Fitting a minibinder to bacterial phosphoglycerate mutase

A site made largely of β-strands poses a double chemical problem: backbone edges need hydrogen-bond partners, while the side chains above and below them need compatible neighbours. Here the site belongs to a bacterial 2,3-diphosphoglycerate-dependent phosphoglycerate mutase.

Target sequence: MQLVLNGWHKNVQIFTDSRIRERDYGDLTGLNKDALARIDPKDFELWHRSYDTPPPNGESIKNVEVRVLDFLNEIIPTWEKDDIIFISTHGNSIRPMRRYFEHLSIPEMCSFEHAPGKIYSYNI

Starting binder: VRREARGRGEIFIFDFEPPLTDPRAVETFPRKIRRILREYPGRRIHIILFDDELFEIALEVLRAR

Predicted structure:
Amino acid sequence: MQLVLNGWHKNVQIFTDSRIRERDYGDLTGLNKDALARIDPKDFELWHRSYDTPPPNGESIKNVEVRVLDFLNEIIPTWEKDDIIFISTHGNSIRPMRRYFEHLSIPEMCSFEHAPGKIYSYNI
Amino acid sequence: VRREARGRGEIFIFDFEPPLTDPRAVETFPRKIRRILREYPGRRIHIILFDDELFEIALEVLRAR
């Protein structure tokens, strides 16, 4: 995790954390997911919405959850009650974040459809 | 402003889009950062990003004021 203080905006902190990066699709990286779903729907379903089945040489949703929870467990204790937190991430990292804040089941976490532009908000 | 309304802390989580390879990203991401700064004046704000390229874009927005 990298913390950078910006002297131009003294109440604003911007930093990066690679634990909230996009799910690694391994050998399927860069391929069109809609096309993959149409060509081989059974294989796509095996890894796309399965909790613990990764694409070849990639990450399962469980693998993503492990690193996202590690991030949340580290960073949340540093927040104060009146802080404003913006997390810019990817749909498959949002899944374990929603599970954490909304208490989703594993099936709910894996199956929901993320609407483009949707913002998930919670109180500290 | 130093005096805030009696607001509680909030967490906002959103999908980064469009991807950085899309030319629209150069416009939409800076606009999001500017909106955040405008909507929460004087608050303690944490902006958490997933890579250093986004960090550099956000930093340029802050420099431009």
């Amino acid at each position: 995790m990298q913390l950078v203080l910006n002297g131009w905006h003294k109440n604003v902190q911007i930093f990066t954390d690679s634990r909230i990066r996009e799910r690694d699709y391994g050998d399927l990286t860069g391929l069109n997911k809609d096309a993959l779903a149409r060509i081989d729907p059974k294989d796509f379903e095996l890894w796309h919405r399965s909790y613990d089945t990764p694409p070849p040489n990639g990450e399962s949703i469980k693998n993503v959850e492990v690193r996202v929870l590690d991030f949340l467990n580290e960073i949340i204790p540093t927040w104060e009650k009146d802080d404003i937190i913006f997390i810019s991430t990817h749909g498959n990292s949002i899944r374990p974040m929603r599970r954490y804040f909304e208490h989703l089941s594993i099936p709910e976490m894996c199956s929901f459809e993320h609407a483009p532009g949707k913002i998930y908000s919670y109180n500290i | 402003v130093r005096r805030e309304a009696r607001g509680r802390g909030e967490i906002f989580i959103f999908d980064f889009e469009p991807p950085l390879t899309d030319p629209r990203a150069v416009e939409t991401f800076p606009r999001k950062i500017r909106r955040i700064l405008r909507e929460y004046p004087g608050r303690r704000i944490h902006i958490i990003l997933f890579d250093d390229e986004l960090f550099e874009i956000a930093l340029e927005v802050l420099r431009a004021r």

All structures and outcomes are computed rather than measured, with each effect read from a comparison of predicted interface scores. Each variant makes substitutions in the incumbent, the best binder so far.

What does His46→Val do in the binder's second strand? It leaves the score about level, and the starting design stays. Valine gives up a hydrogen bond to target Asp83 and gains nonpolar contact with target Phe15, with backbone pairing intact. The exchanges may cancel.

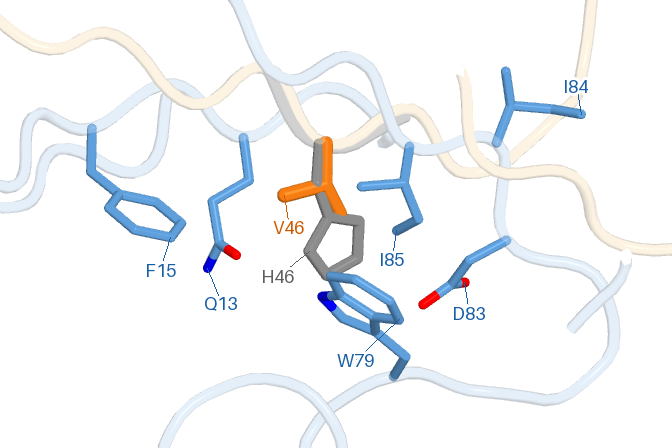
His46→Val, with the old side chain gray, the new orange, and target residues including Phe15 and Asp83 blue. Dashes in these pictures mark polar contacts in a single prediction; a bond that most other predictions lack is treated as absent in the text.

How do the strand substitutions Arg8→Met, Phe12→Trp and Ile45→Ala fare? The variant is inferior by the score. Methionine finds no lasting partner, tryptophan trades target Ile84 and Ile119 for Phe86, and alanine no longer reaches target Val12. Lost nonpolar packing is a plausible cause, though no substitution is isolated.

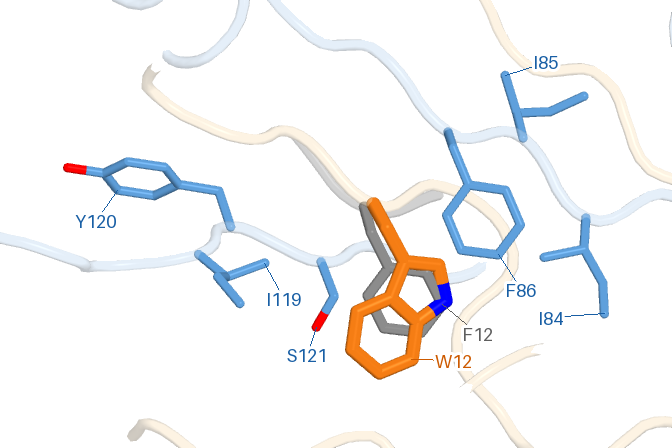
Phe12→Trp beside target Ile84, Phe86 and Ile119.

What follows from Gly9→Ile and Ile13→Gln in the first strand, with Phe55→Tyr in the second helix? This variant is superior by the score and becomes the incumbent. The strand shifts register by two residues. Binder Ile9 takes over Ile11's pocket at target Trp79 and Ile85, while binder Ile11 inherits Ile13's at target Ile87, Ile94 and Met97. Binder Gln13 hydrogen-bonds to target His114 and the Ala115 backbone, and tyrosine keeps phenylalanine's contacts with target Ile14 and Thr16. Keeping both pockets filled while adding polar contacts may explain the joint gain.

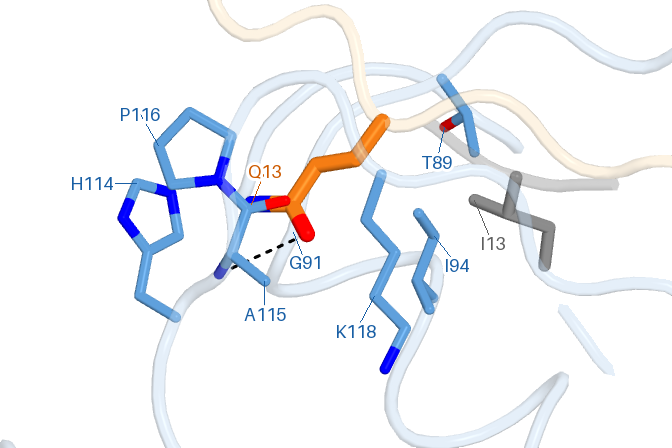
Ile13→Gln near target Ile94, His114 and Ala115, with the old binder laid onto the new pose.

What about Leu62→Val in the second helix? By the score it is superior, and it is carried forward. Valine touches the same target residues as leucine, His9, Val12 and Ile14, while binder His46 gains a hydrogen bond to target Gln13. The shorter side chain may let neighbouring parts settle.

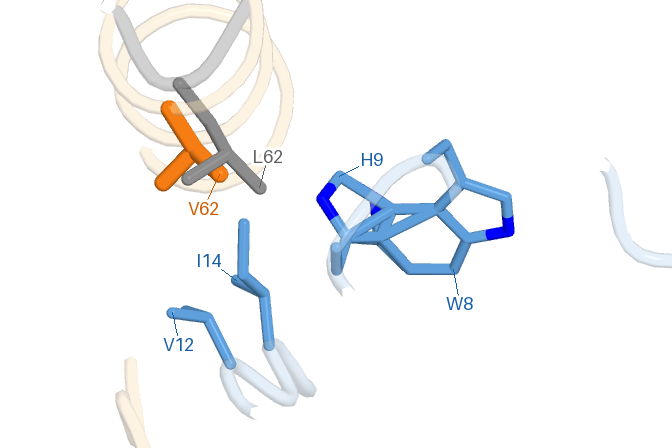
Leu62→Val against target His9, Val12 and Ile14.

How does Gln13→Pro combine with the loop substitutions Gly7→Ile and Phe50→Pro? The result is inferior by the score. Isoleucine adds packing around target Trp79, but binder Pro13 loses glutamine's hydrogen bonds to target Ala115, Gly117 and Lys118, and binder Pro50 loses target Arg21 and Ser88. Either proline could contribute.

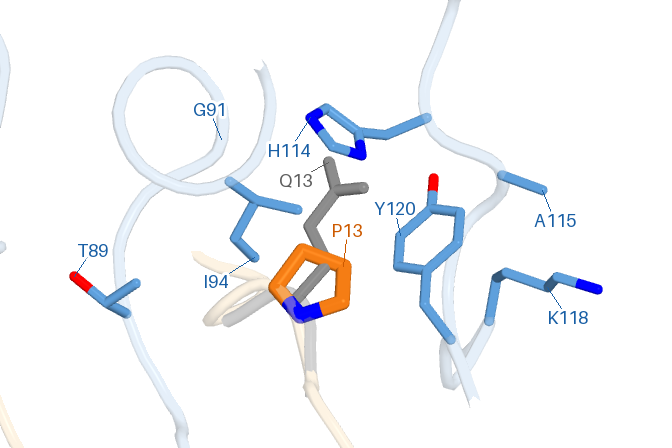
Gln13→Pro near target Ile94, Ala115 and Lys118.

What happens with Gly7→Thr, first-strand Glu10→Phe and first-helix Ile33→Phe? The score marks this variant far inferior. Threonine bonds to the backbone of target Glu80 in place of Lys81, binder Phe10 adds contact with target Ile84 and Ser121, and binder Phe33 only grazes target Phe86, where isoleucine packs. These changes hardly explain so large a drop.

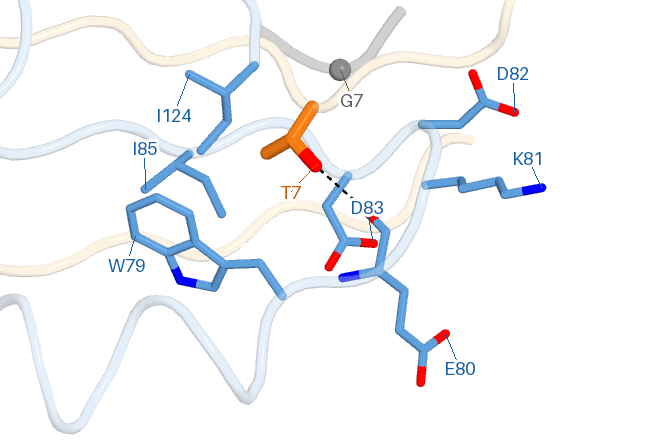
Gly7→Thr among target Trp79, Glu80 and Asp83.

Where do Gly7→Ile, Gln13→Pro and Asp51→Asn leave the design? It is inferior by the score. Isoleucine again reaches target Trp79, and proline again forfeits glutamine's hydrogen bonds. Binder loop position 51 merely brushes target Thr16 with either residue, making it an unlikely cause.

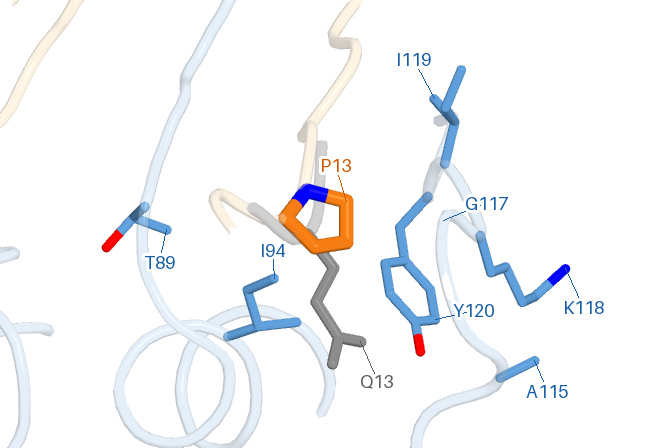
Gln13→Pro beside target Ala115, Gly117 and Lys118.

What comes of Ile9→Ser, Ile11→Val and Val62→Tyr? Together they are far inferior by the score. The pose shifts: binder Val11 moves into Ile9's pocket at target Trp79, and serine bonds to the backbone of target Glu80. Tyrosine adds hydrogen bonds to target Trp8 and His9 but leaves Val12. Small, polar serine probably cannot hold the strand's register in a hydrophobic pocket.

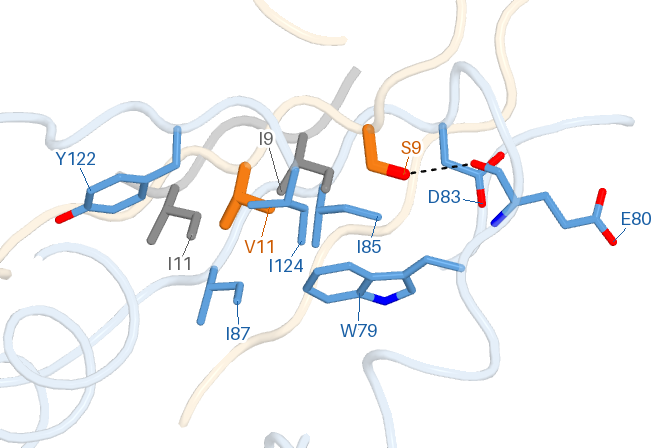
Ile11→Val and Ile9→Ser near target Trp79, Glu80 and Ile85, with the old binder laid onto the new pose.

What does Gly7→Ile do alone? The score is essentially unchanged, so glycine stays. Isoleucine packs against target Trp79, Ile85 and Ile124 but lacks glycine's backbone bond to target Lys81. Bulk appears tolerated here without being rewarded.

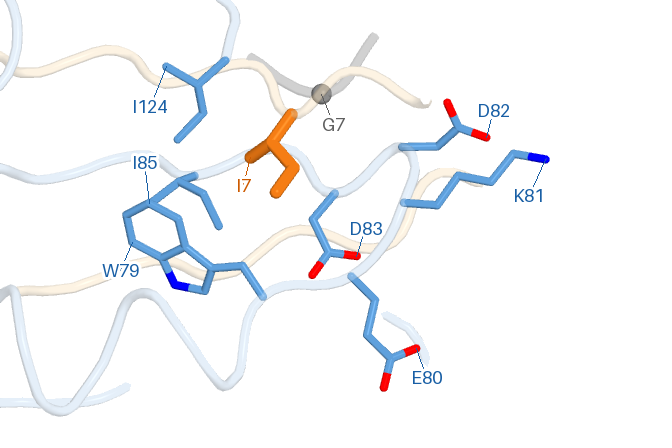
Gly7→Ile among target Trp79, Lys81 and Ile124.

And Gln13→Pro alone? It proves inferior by the score. Proline still touches target Ile94, but the hydrogen bonds to target Ala115, Gly117 and Lys118 disappear. It has neither a backbone NH nor a side-chain amide to offer, which probably also handicaps both earlier variants containing it.

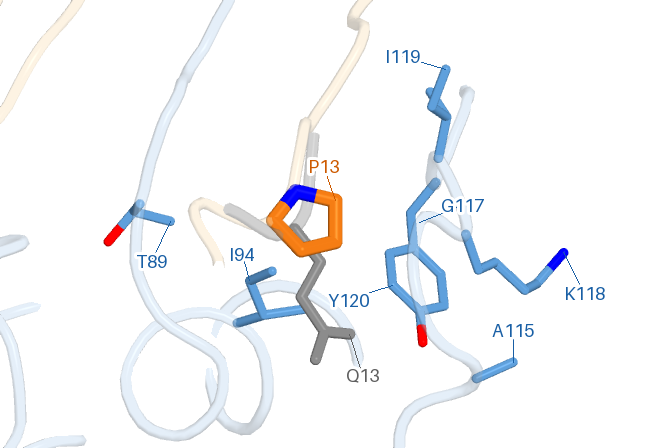
Gln13→Pro with target Ile94, Gly117 and Lys118.

How does His46→Val fare alongside the loop substitutions Phe14→Ile and Arg65→Ser? The variant roughly ties by the score and is not adopted. Isoleucine adds packing on target Thr89 and His90, valine again swaps target Asp83 for Phe15, and serine's backbone bonds to target Lys10, whereas arginine makes little contact. New contacts need not bring a net gain.

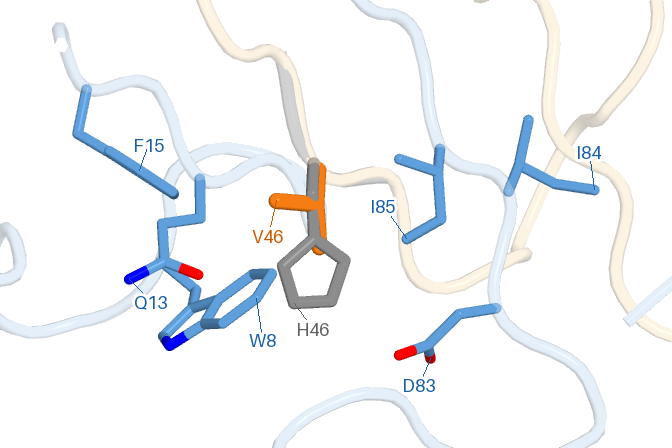
His46→Val near target Gln13, Phe15 and Asp83.

What is the effect of Gly7→Asp, first-helix Arg35→Ala and Ile45→Gln? By the score, the combination is far inferior. Aspartate finds backbone hydrogen bonds but sits close to the like charge of target Asp83. Alanine removes only a glancing contact with target Ile119, and glutamine keeps isoleucine's nonpolar neighbours, target Val12 and Ile84. Repulsion and burial of a polar amide are both plausible costs.

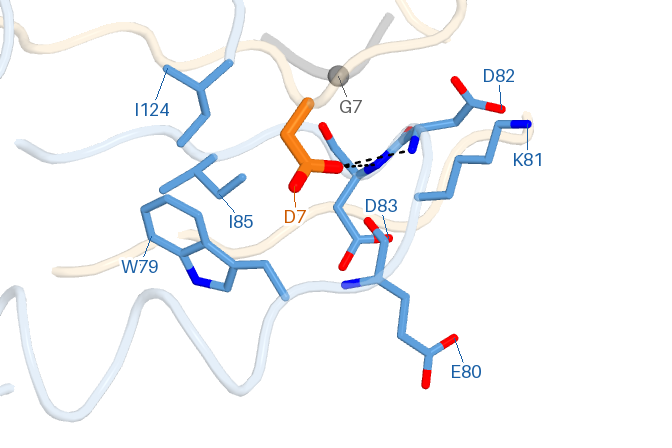
Gly7→Asp beside target Glu80, Asp82 and Asp83.

How do Ile11→Leu, Phe50→Leu and Tyr55→Phe compare with the incumbent? They are inferior by the score. Binder positions 11 and 55 keep their partners, while binder Leu50 loses target Arg21 and gains a hydrogen bond to target Ser88. Side-chain shape may matter, but the contacts identify no clear cause.

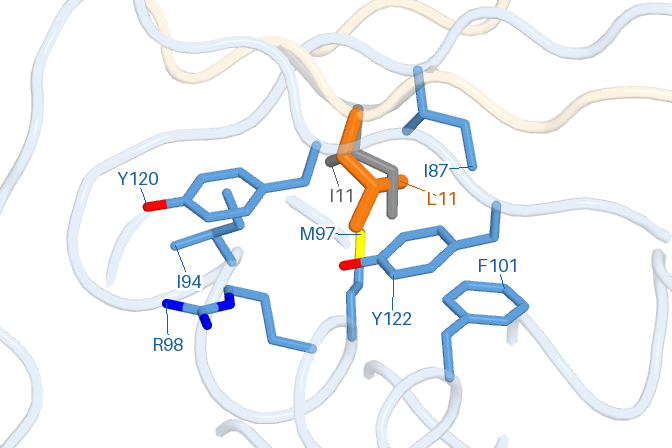
Ile11→Leu among target Ile87, Ile94, Met97 and Phe101.

What does Phe14→Leu do just beyond the first strand? The score places it as inferior. Either residue makes the same backbone bond to target Thr89, but neighbouring binder Gln13 loses target Gly91, Pro116 and Gly117 while gaining His114. The cost therefore seems indirect.

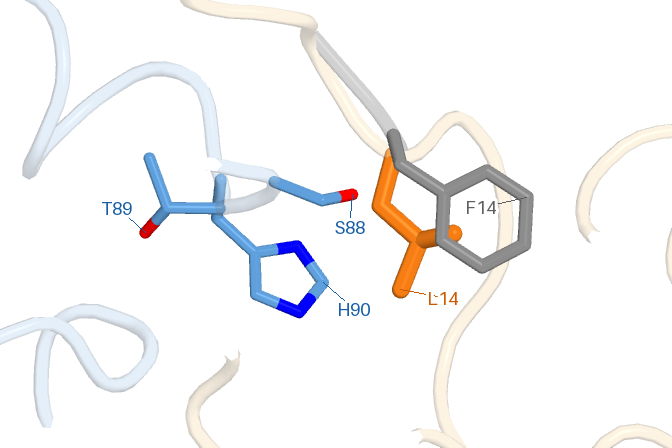
Phe14→Leu beside target Ser88, Thr89 and His90.

What results from Gln13→Val, loop Asp15→Asn and first-helix Lys32→Arg? This variant is inferior by the score. Valine enters the pocket at target Ile94 and Met97, asparagine takes over glutamine's bonds to target Ala115, Gly117 and Lys118, and arginine settles on target Phe86 and Ile119, which lysine only skims. A hydrophobic residue at binder position 13 may draw the strand back to its starting register.

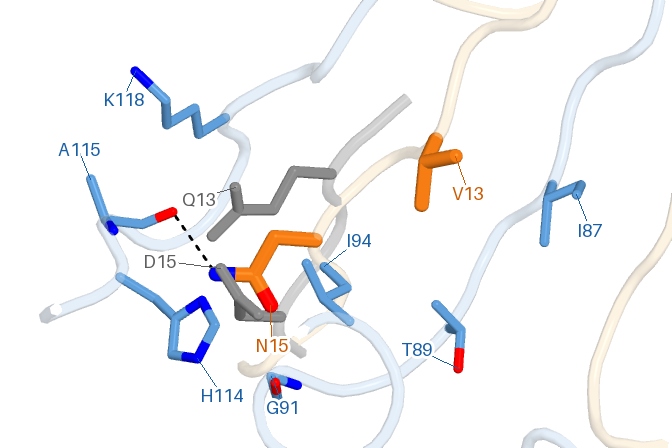
Gln13→Val and Asp15→Asn near target Ile94, Ala115 and Lys118, with the old binder laid onto the new pose.

What about Glu4→Arg in the N-terminal loop? The score hardly moves, and the incumbent stays. Glutamate has no stable partner, whereas arginine forms a salt bridge with target Asp82. Competition from water and loop flexibility may offset that attraction.

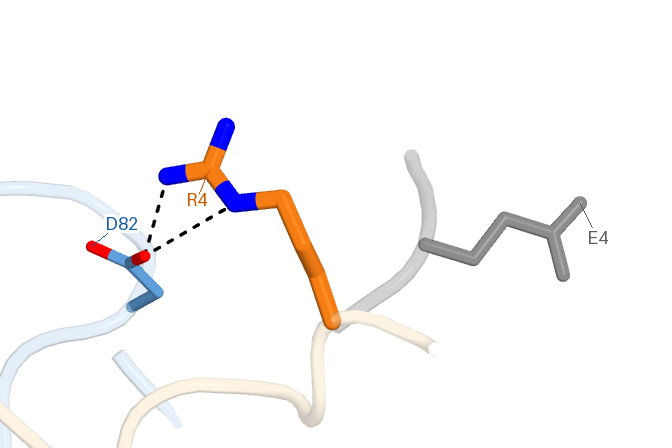
Glu4→Arg and target Asp82, with the old binder laid onto the new pose.

How does Ile11→Phe fare with the loop substitutions Phe16→Tyr and Arg65→Thr? The outcome is far inferior by the score. Binder Phe11 exchanges target Phe101 for Tyr120, and binder Gln13 loses target Pro116 and Gly117. Both loop positions make little contact before or after, so a ring fitting the pocket poorly is the likeliest cause, though it is not isolated.

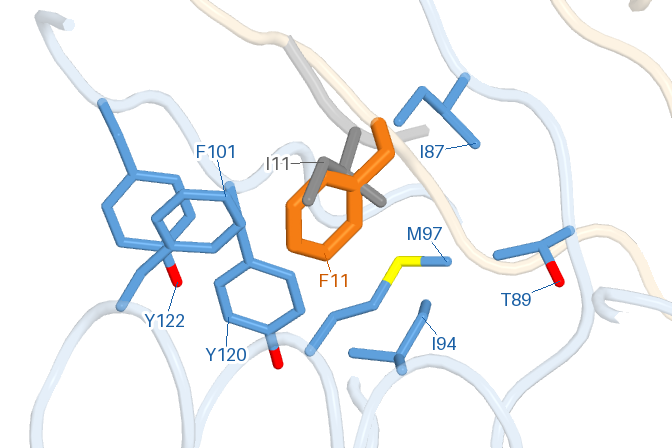
Ile11→Phe among target Met97, Phe101 and Tyr120.

The best design overall carries Gly9→Ile, Ile13→Gln, Phe55→Tyr and Leu62→Val. It is superior to the start by the score, and its interface is predicted with confidence.

Final binder: VRREARGRIEIFQFDFEPPLTDPRAVETFPRKIRRILREYPGRRIHIILFDDELYEIALEVVRAR

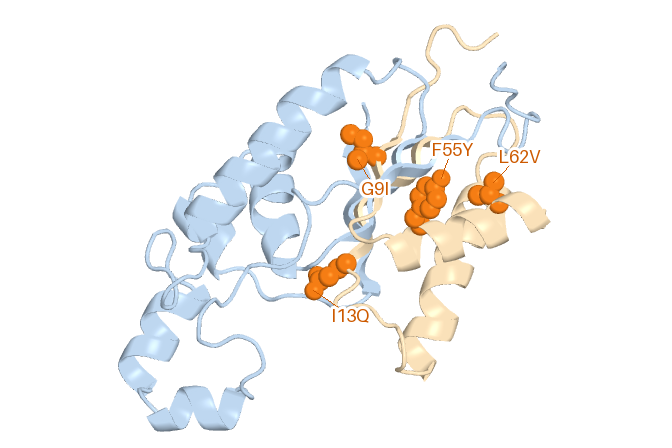
The final complex, with the target pale blue, the binder pale orange, and side chains that differ from the start as orange spheres.

The predictions favor a binder whose strands, around positions 8–13 and 45–49, pair with target backbone along both edges. They favor isoleucine at binder positions 9 and 11, filling the hydrophobic pockets around target Trp79 and Met97, followed by glutamine at binder position 13 to bond with the backbone near target Ala115. Binder Val62 is preferred to leucine, and Phe14 to leucine. Binder Phe12, Ile45, Phe50 and Tyr55 supply packing worth keeping, although their evidence comes from combined substitutions. Binder positions 4 and 46 tolerate the alternatives tried.

Within the binder, the predictions disfavor proline at 13 and, less certainly, valine at 13, serine at 9, an aromatic ring at 11, an acid at 7, and small or polar residues at 45.